# Shaping a minibinder against a sigma 54 modulation protein

The binder covered a largely helical surface of its target, the sigma 54 modulation protein / S30EA ribosomal protein from Planctomycetota (the sequence shown may be a single domain). Two helical stretches of the target supplied nonpolar side chains and a histidine, bordered by serines, threonines and charged residues. The 63-residue minibinder met this surface mainly through its first and third helices.

Target sequence: MRVLVSSSIDRFSASTRESVQDLLTGTLARFTPRIAEVSVLVSDENGPRGGVDKLCRVNVQIPGLGMVTTTGRHEKMMAAVHEAVRRAKKVVVSKLKRAQSLRERQRSKHEWLDTSGMDPEPLTS

Starting binder sequence: DLELLREGLEYAIERLARRPAGRREARRFARLAAKAERRGEATPRLYVRYFRALIDEMDRLDD

Folding the sequences together gives this model.
């Protein structure tokens, strides 16, 4: 699992980048076999002169299930990160649970193939 | 650095405490963070660990 962190914020230090990388890696660690990449972007919403809000966007690439994209917005940078990461984990868990349930239902459908030996009607109009 | 993580931790603790079932753990992490600060033991790595635990607890309560 690759974790990439980028920012357009002037005060986004190398130490802060490492901390965000550690947070994502640890938070999603148990899903590592299912995740190809996690990318995090932290930015100012209106730039340095405008708004005060920080925006955090988290993208999680899950092979076979597509990409999860979540955001967090808050005046405090790490609060925005917290919300985006929390939401990302929640969606990842939900997607993985749904994928598992579908596989279980598909297995159950194969069991009816021995019912009475009837062939389905090939064509109906 | 550590100040940014501390601010984020306070947010995460308050977020968890808004849930009645999360109030006990929120107070526990608040006490752990305060203790680490008083003893000079607070590090970015420790606070990232607390962050992870708070996210996991919120996830548990959502189940």
């Amino acid at each position: 699992m690759r974790v990439l962190v980028s920012s357009s914020i002037d005060r986004f230090s190398a130490s802060t980048r490492e901390s965000v990388q550690d947070l994502l890696t640890g938070t999603l660690a148990r899903f590592t076999p299912r995740i190809a990449e996690v990318s995090v972007l932290v930015s100012d919403e209106n730039g340095p002169r405008g708004g005060v809000d920080k925006l955090c966007r988290v993208n999680v690439q899950i092979p076979g299930l597509g990409m999860v994209t979540t955001t967090g917005r808050h005046e405090k940078m790490m609060a925005a990160v917290h919300e985006a990461v929390r939401r990302a984990k929640k969606v990842v868990v939900s997607k993985l649970k749904r994928a598992q349930s579908l596989r279980e239902r598909q297995r159950s459908k194969h069991e009816w193939l021995d019912t009475s030996g009837m062939d389905p009607e090939p064509l109906t109009s | 650095d550590l100040e940014l993580l501390r601010e984020g931790l306070e947010y995460a603790i308050e977020r968890l405490a808004r849930r009645p079932a999360g109030r006990r753990e929120a107070r526990r992490f608040a006490r752990l963070a305060a203790k680490a600060e008083r003893r000079g033991e607070a590090t970015p790595r420790l606070y990232v660990r607390y962050f992870r635990a708070l996210i996991d607890e919120m996830d548990r309560l959502d189940d």

Every structure and binding outcome described here was computed, and none was measured. Each variant added one mutation to the best design so far and was compared with it, and only improvements were carried forward.

## 1. R52Q

The mutation R52Q, in the binder's third helix, left predicted binding about the same. Arg52 had rested against target Gly26. Glutamine kept that contact, reached target Leu23 and formed a hydrogen bond to the backbone of target Asp22. These extra contacts brought no net advantage, and the starting design remained the best so far.

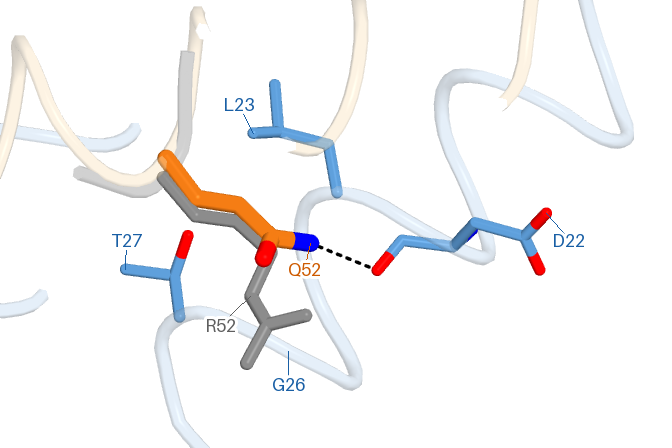
R52Q is shown with the old side chain in gray, the new one in orange, and target Asp22, Leu23, Gly26 and Thr27 in blue. The close-ups each come from a single predicted structure, whose polar contacts are dashed; the text follows the consensus of the predictions, so the two can differ.

## 2. G8M

With G8M, in the first helix, predicted binding was far weaker. Gly8 had only grazed target Met78 and Ala79. Methionine pressed against target Leu23 and Met78, while binder Ala12, Phe51 and Ile55 lost their contacts with target His82, Met78 and Val85, respectively. Glycine lets a helix approach its partner closely, so the long replacement probably wedged the surfaces apart.

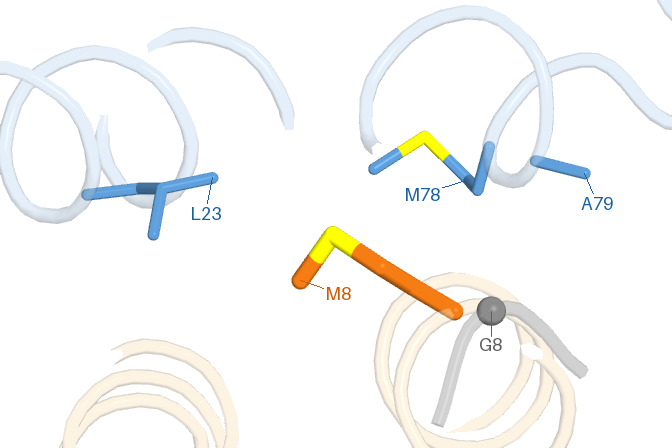
G8M is shown beside target Leu23, Met78 and Ala79.

## 3. R52A

Shortening binder position 52 with R52A made no real difference by the score. Alanine gave up the contact with target Gly26 and only brushed Leu23 and Thr27, while binder Ile55 gained contact with target His82. The long, charged arginine had apparently contributed little.

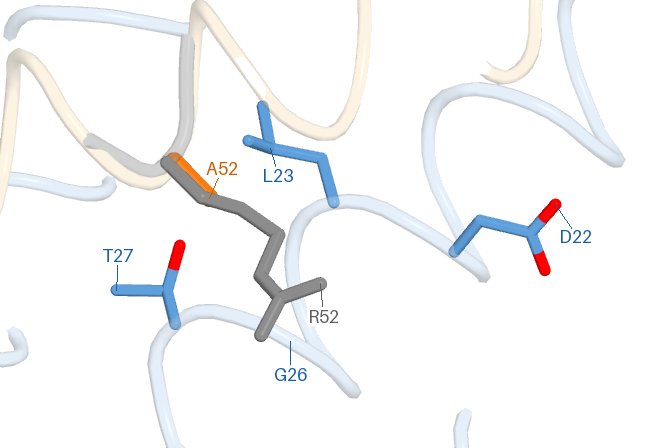
R52A is shown with target Asp22, Leu23, Gly26 and Thr27.

## 4. I55E

The third-helix mutation I55E was expected to reduce affinity greatly. Ile55 had lain against target Val85 and Arg86. The variant could not be placed reliably on the target, so the contacts of glutamate were unknown. A likely explanation was the loss of nonpolar packing, together with the cost of pulling a carboxylate out of water.

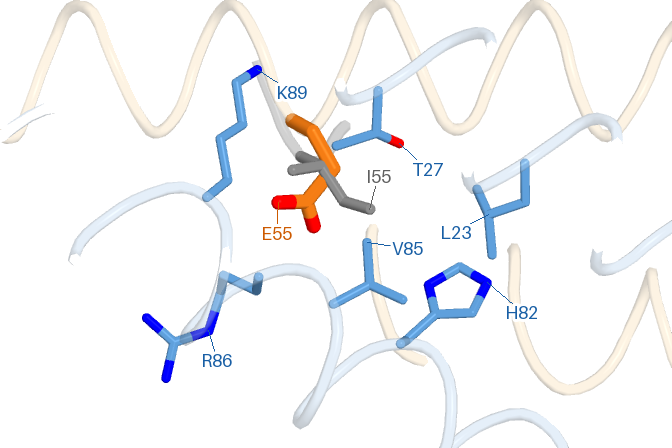
The site of I55E is shown among target Leu23, Thr27, His82, Val85, Arg86 and Lys89.

## 5. R15K

Predicted binding was essentially unchanged by R15K in the first helix. Like arginine, lysine formed a salt bridge with target Glu83 and sat near the positive charge of target Arg86. It also leaned against Glu83. Keeping the charge presumably preserved both the attraction and the repulsion.

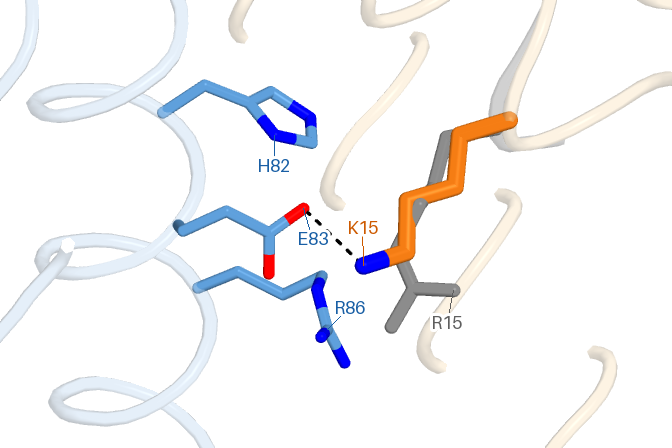
R15K appears next to target His82, Glu83 and Arg86.

## 6. L5E

The first-helix variant L5E was about level with the starting design by the score. Leu5 had touched target Ser19 and Met78. Glutamate let go of Met78 but added a hydrogen bond to Ser19, and binder Glu7 gained hydrogen bonds to the backbone of target Met77 and Met78. The polar gains may have offset the lost nonpolar contact.

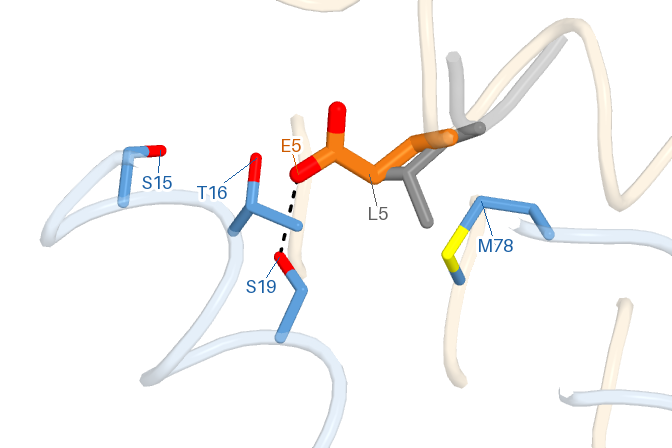
L5E is drawn with target Ser15, Thr16, Ser19 and Met78.

## 7. R52I

Placing isoleucine at binder position 52, R52I, was expected to enhance affinity. It kept arginine's contact with target Gly26 and added Leu23. Elsewhere, binder Ile55 reached target His82, and binder Asp62 stopped packing against target Lys90.

Glutamine had also touched both Leu23 and Gly26 without benefit, so the kind of contact seemed to matter. A branched hydrocarbon probably suited the leucine better than a polar side chain did, and filled space that alanine could not. This variant became the best design so far.

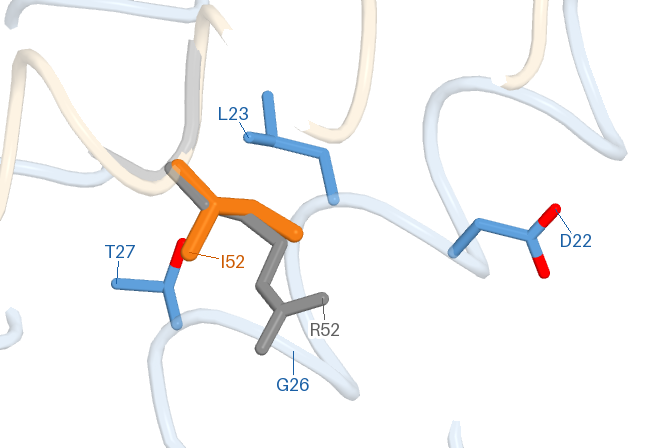
R52I is shown against target Asp22, Leu23, Gly26 and Thr27.

## 8. L4V

Added to the R52I design, L4V had little effect on predicted binding. Leu4, early in the first helix, had skimmed target Thr16, Met77 and Met78. Valine settled against Met78, while binder Asp1 lost a hydrogen bond to target Ser15. Either aliphatic side chain seemed acceptable at this edge.

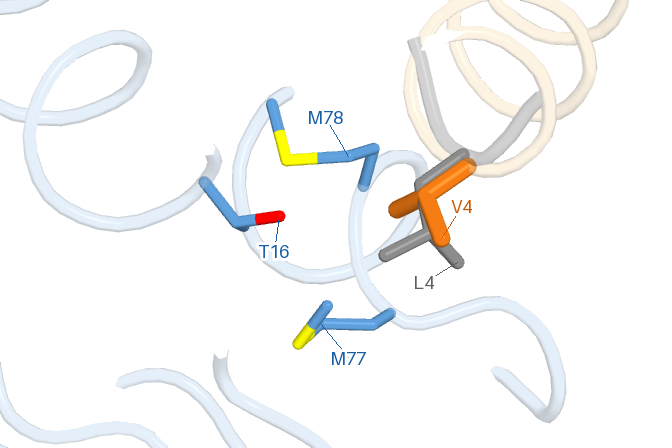
L4V appears with target Thr16, Met77 and Met78.

## 9. D1E

The variant D1E, at the binder's N-terminus, was inferior by the score. In the best design so far, Asp1 formed hydrogen bonds to target Ser13, Ser15 and Thr16. Glutamate still touched Ser15 but kept only the hydrogen bond to Ser13. Since the charge was the same, the extra methylene group probably moved the carboxylate out of position among these polar residues.

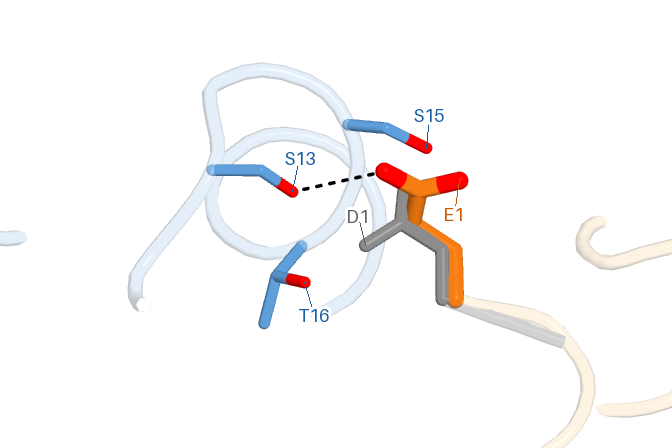
D1E is shown near target Ser13, Ser15 and Thr16.

## 10. R45Y

No appreciable change in affinity was expected from R45Y in the third helix. Neither arginine nor tyrosine made a lasting contact with the target, which probably explained why such different chemistry mattered so little.

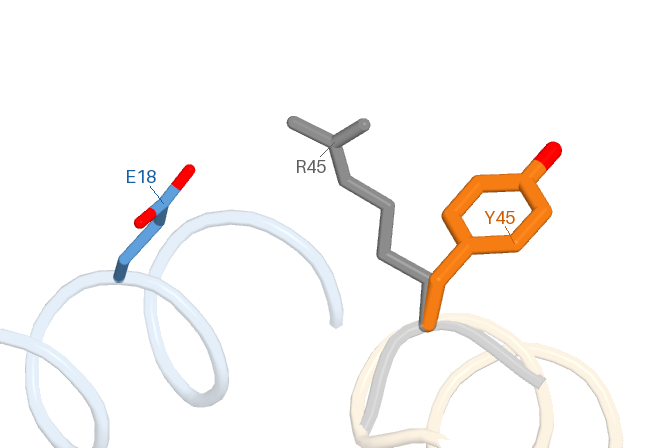
R45Y is drawn with target Glu18.

## 11. D63Q

Predicted binding was stronger with D63Q, at the binder's C-terminus. Asp63 had formed a salt bridge with target Lys97 in the starting design, but scarcely reached it in the best design so far. Glutamine made a hydrogen bond to that lysine. Its extra length may have helped, although contacts at a chain end are often mobile. D63Q was carried forward with R52I.

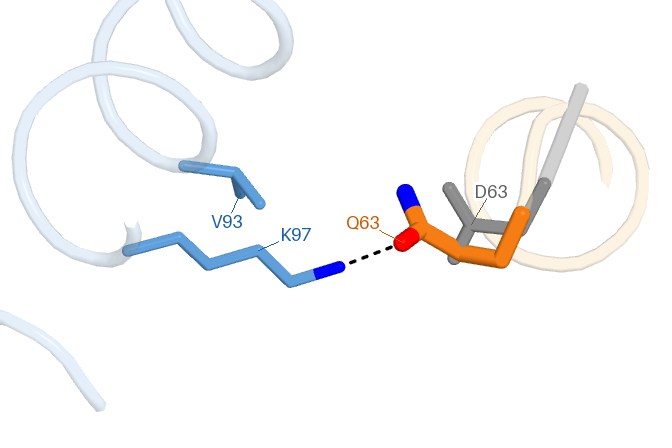
D63Q is shown beside target Val93 and Lys97.

## 12. I52S

In the R52I+D63Q design, I52S was expected to reduce affinity. Serine traded isoleucine's packing against target Leu23 and Gly26 for hydrogen bonds to the side chain and backbone of target Thr27. The salt bridge from binder Asp59 to target Lys89 also disappeared. As with glutamine, hydrogen bonding at this position appeared to be a poor substitute for nonpolar bulk.

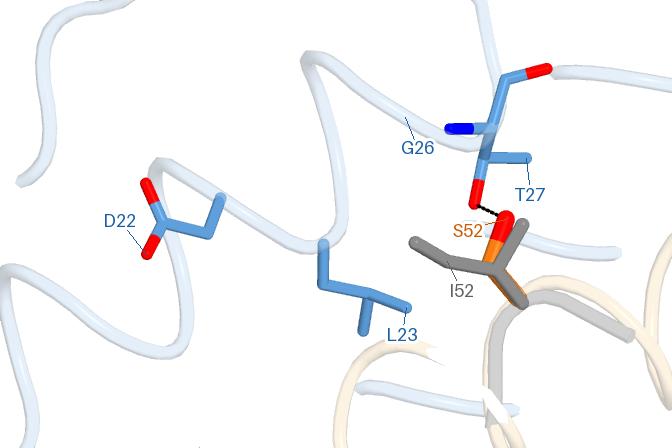
I52S appears with target Asp22, Leu23, Gly26 and Thr27.

## 13. R15G

Removing a first-helix side chain with R15G left the design about equal by the score. The salt bridge to target Glu83 and the contact with His82 vanished, and binder Tyr11 lost its contacts with the same two residues. Relief from repulsion by target Arg86 might have compensated, but binder Arg19 now lay near that charge. The contacts did not fully explain the tolerance.

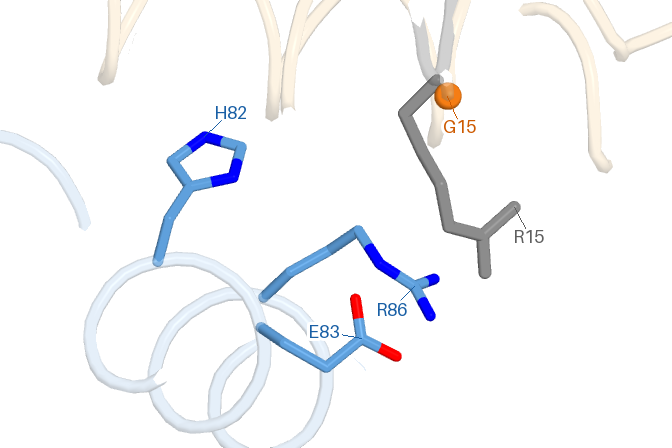
R15G is shown with target His82, Glu83 and Arg86.

## 14. V48K

Predicted binding held steady with V48K in the third helix. Lysine retained valine's contacts with target Ser19, Asp22 and Leu23, presumably through its hydrocarbon stem, and added a salt bridge to Asp22. Losses elsewhere may have cancelled any benefit, including the contact of binder Phe51 with target Met78 and of binder Leu5 with target Ser19.

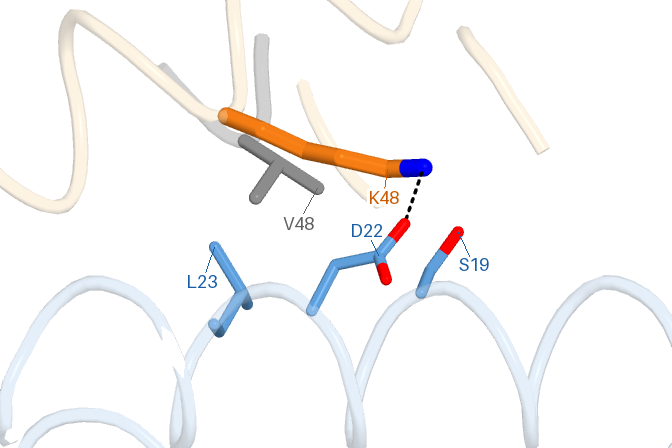
V48K is drawn beside target Ser19, Asp22 and Leu23.

## 15. A12I

The first-helix mutation A12I was expected to leave affinity much as it was. Isoleucine kept alanine's contact with target His82 and added Ala79, but neighboring binder Tyr11 lost its contact with His82 and its hydrogen bond to target Glu83. There seemed to be room for a larger side chain, with no net reward.

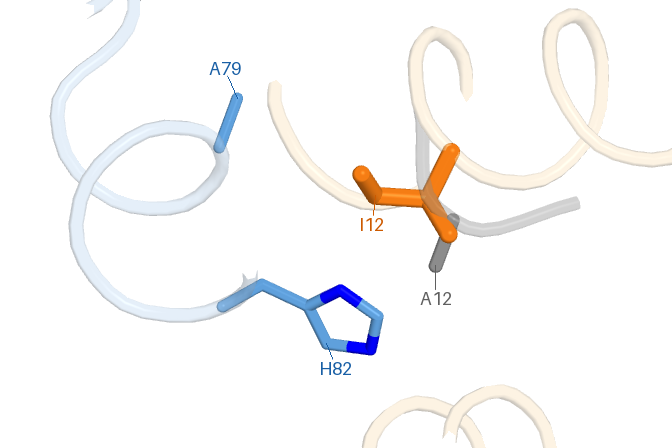
A12I is shown next to target Ala79 and His82.

## 16. F51M

The variant F51M, in the third helix, was superior by the score. Phenylalanine had touched target Leu23, Met78 and His82, whereas methionine kept only Leu23 and His82. Binder Ile55 gained contact with target Thr27, and binder Asp59 lost its salt bridge to target Lys89.

These changes offered no clear explanation, though a flexible side chain may have let the helix settle better than a rigid ring did. F51M joined R52I and D63Q in the best design so far.

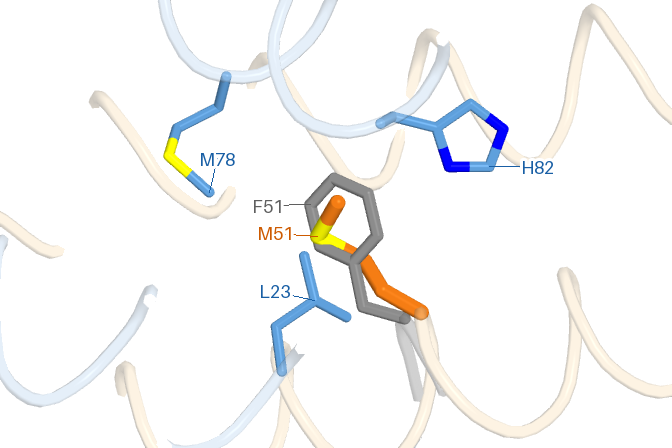
F51M is shown among target Leu23, Met78 and His82.

## 17. Y11T

With Y11T in the first helix, predicted binding stayed about the same. Threonine preserved the contacts with target His74 and Ala79 but lost tyrosine's reach to His82 and Glu83, including the hydrogen bond to Glu83. Binder Leu5 and Met51 gained contact with target Met78, possibly in compensation, although Met51 left target Leu23. Tyrosine was retained.

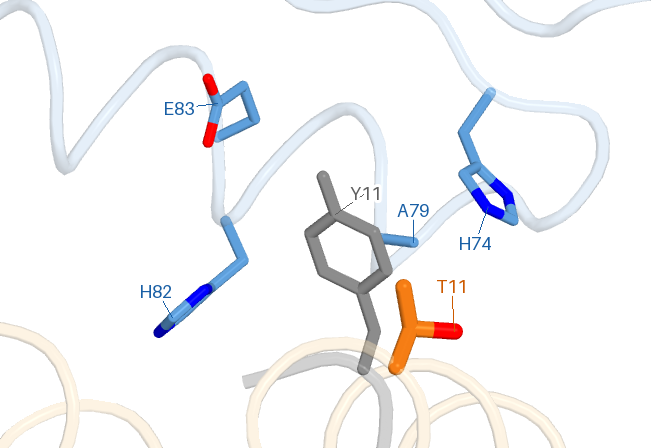
Y11T appears with target His74, Ala79, His82 and Glu83.

## The best design overall

The best design carried F51M+R52I+D63Q. Its predicted binding was far stronger than that of the starting design, and its interface was modelled with confidence.

Final binder sequence: DLELLREGLEYAIERLARRPAGRREARRFARLAAKAERRGEATPRLYVRYMIALIDEMDRLDQ

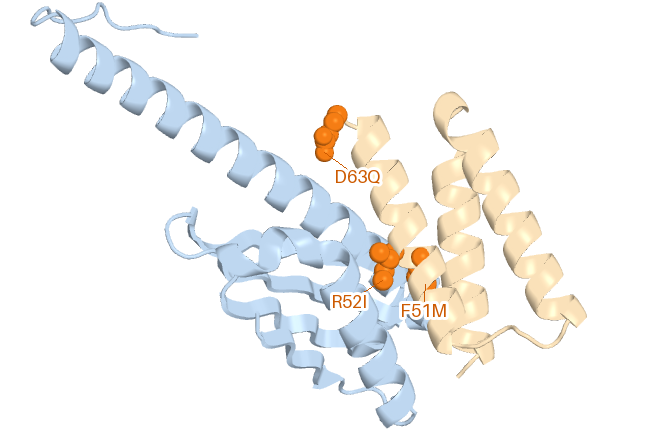
The final complex is shown with the target in pale blue, the binder in pale orange, and the side chains of F51M+R52I+D63Q as orange spheres.

## What this target wanted from a binder

The predictions favored a nonpolar face on the binder's third helix. Flexible Met51 lay against target Leu23 and His82, branched Ile52 against target Leu23 and Gly26, and Ile55 against target Thr27, His82 and Val85. On the first helix, they favored keeping Gly8, probably to allow a close approach.

At the binder's ends, the predictions preferred particular polar side chains: a short aspartate at position 1 for target Ser13, Ser15 and Thr16, and glutamine at position 63. The reason for the latter remained uncertain, because its hydrogen bond to target Lys97 was not among the final model's contacts. Binder positions 4, 5, 11, 12, 15, 45 and 48 tolerated the single mutations tried, even when these added or removed a salt bridge.

The predictions argued most strongly against bulk at binder position 8 and a negative charge at position 55. They also disfavored lengthening the acid at position 1 and replacing Ile52 with a small polar residue.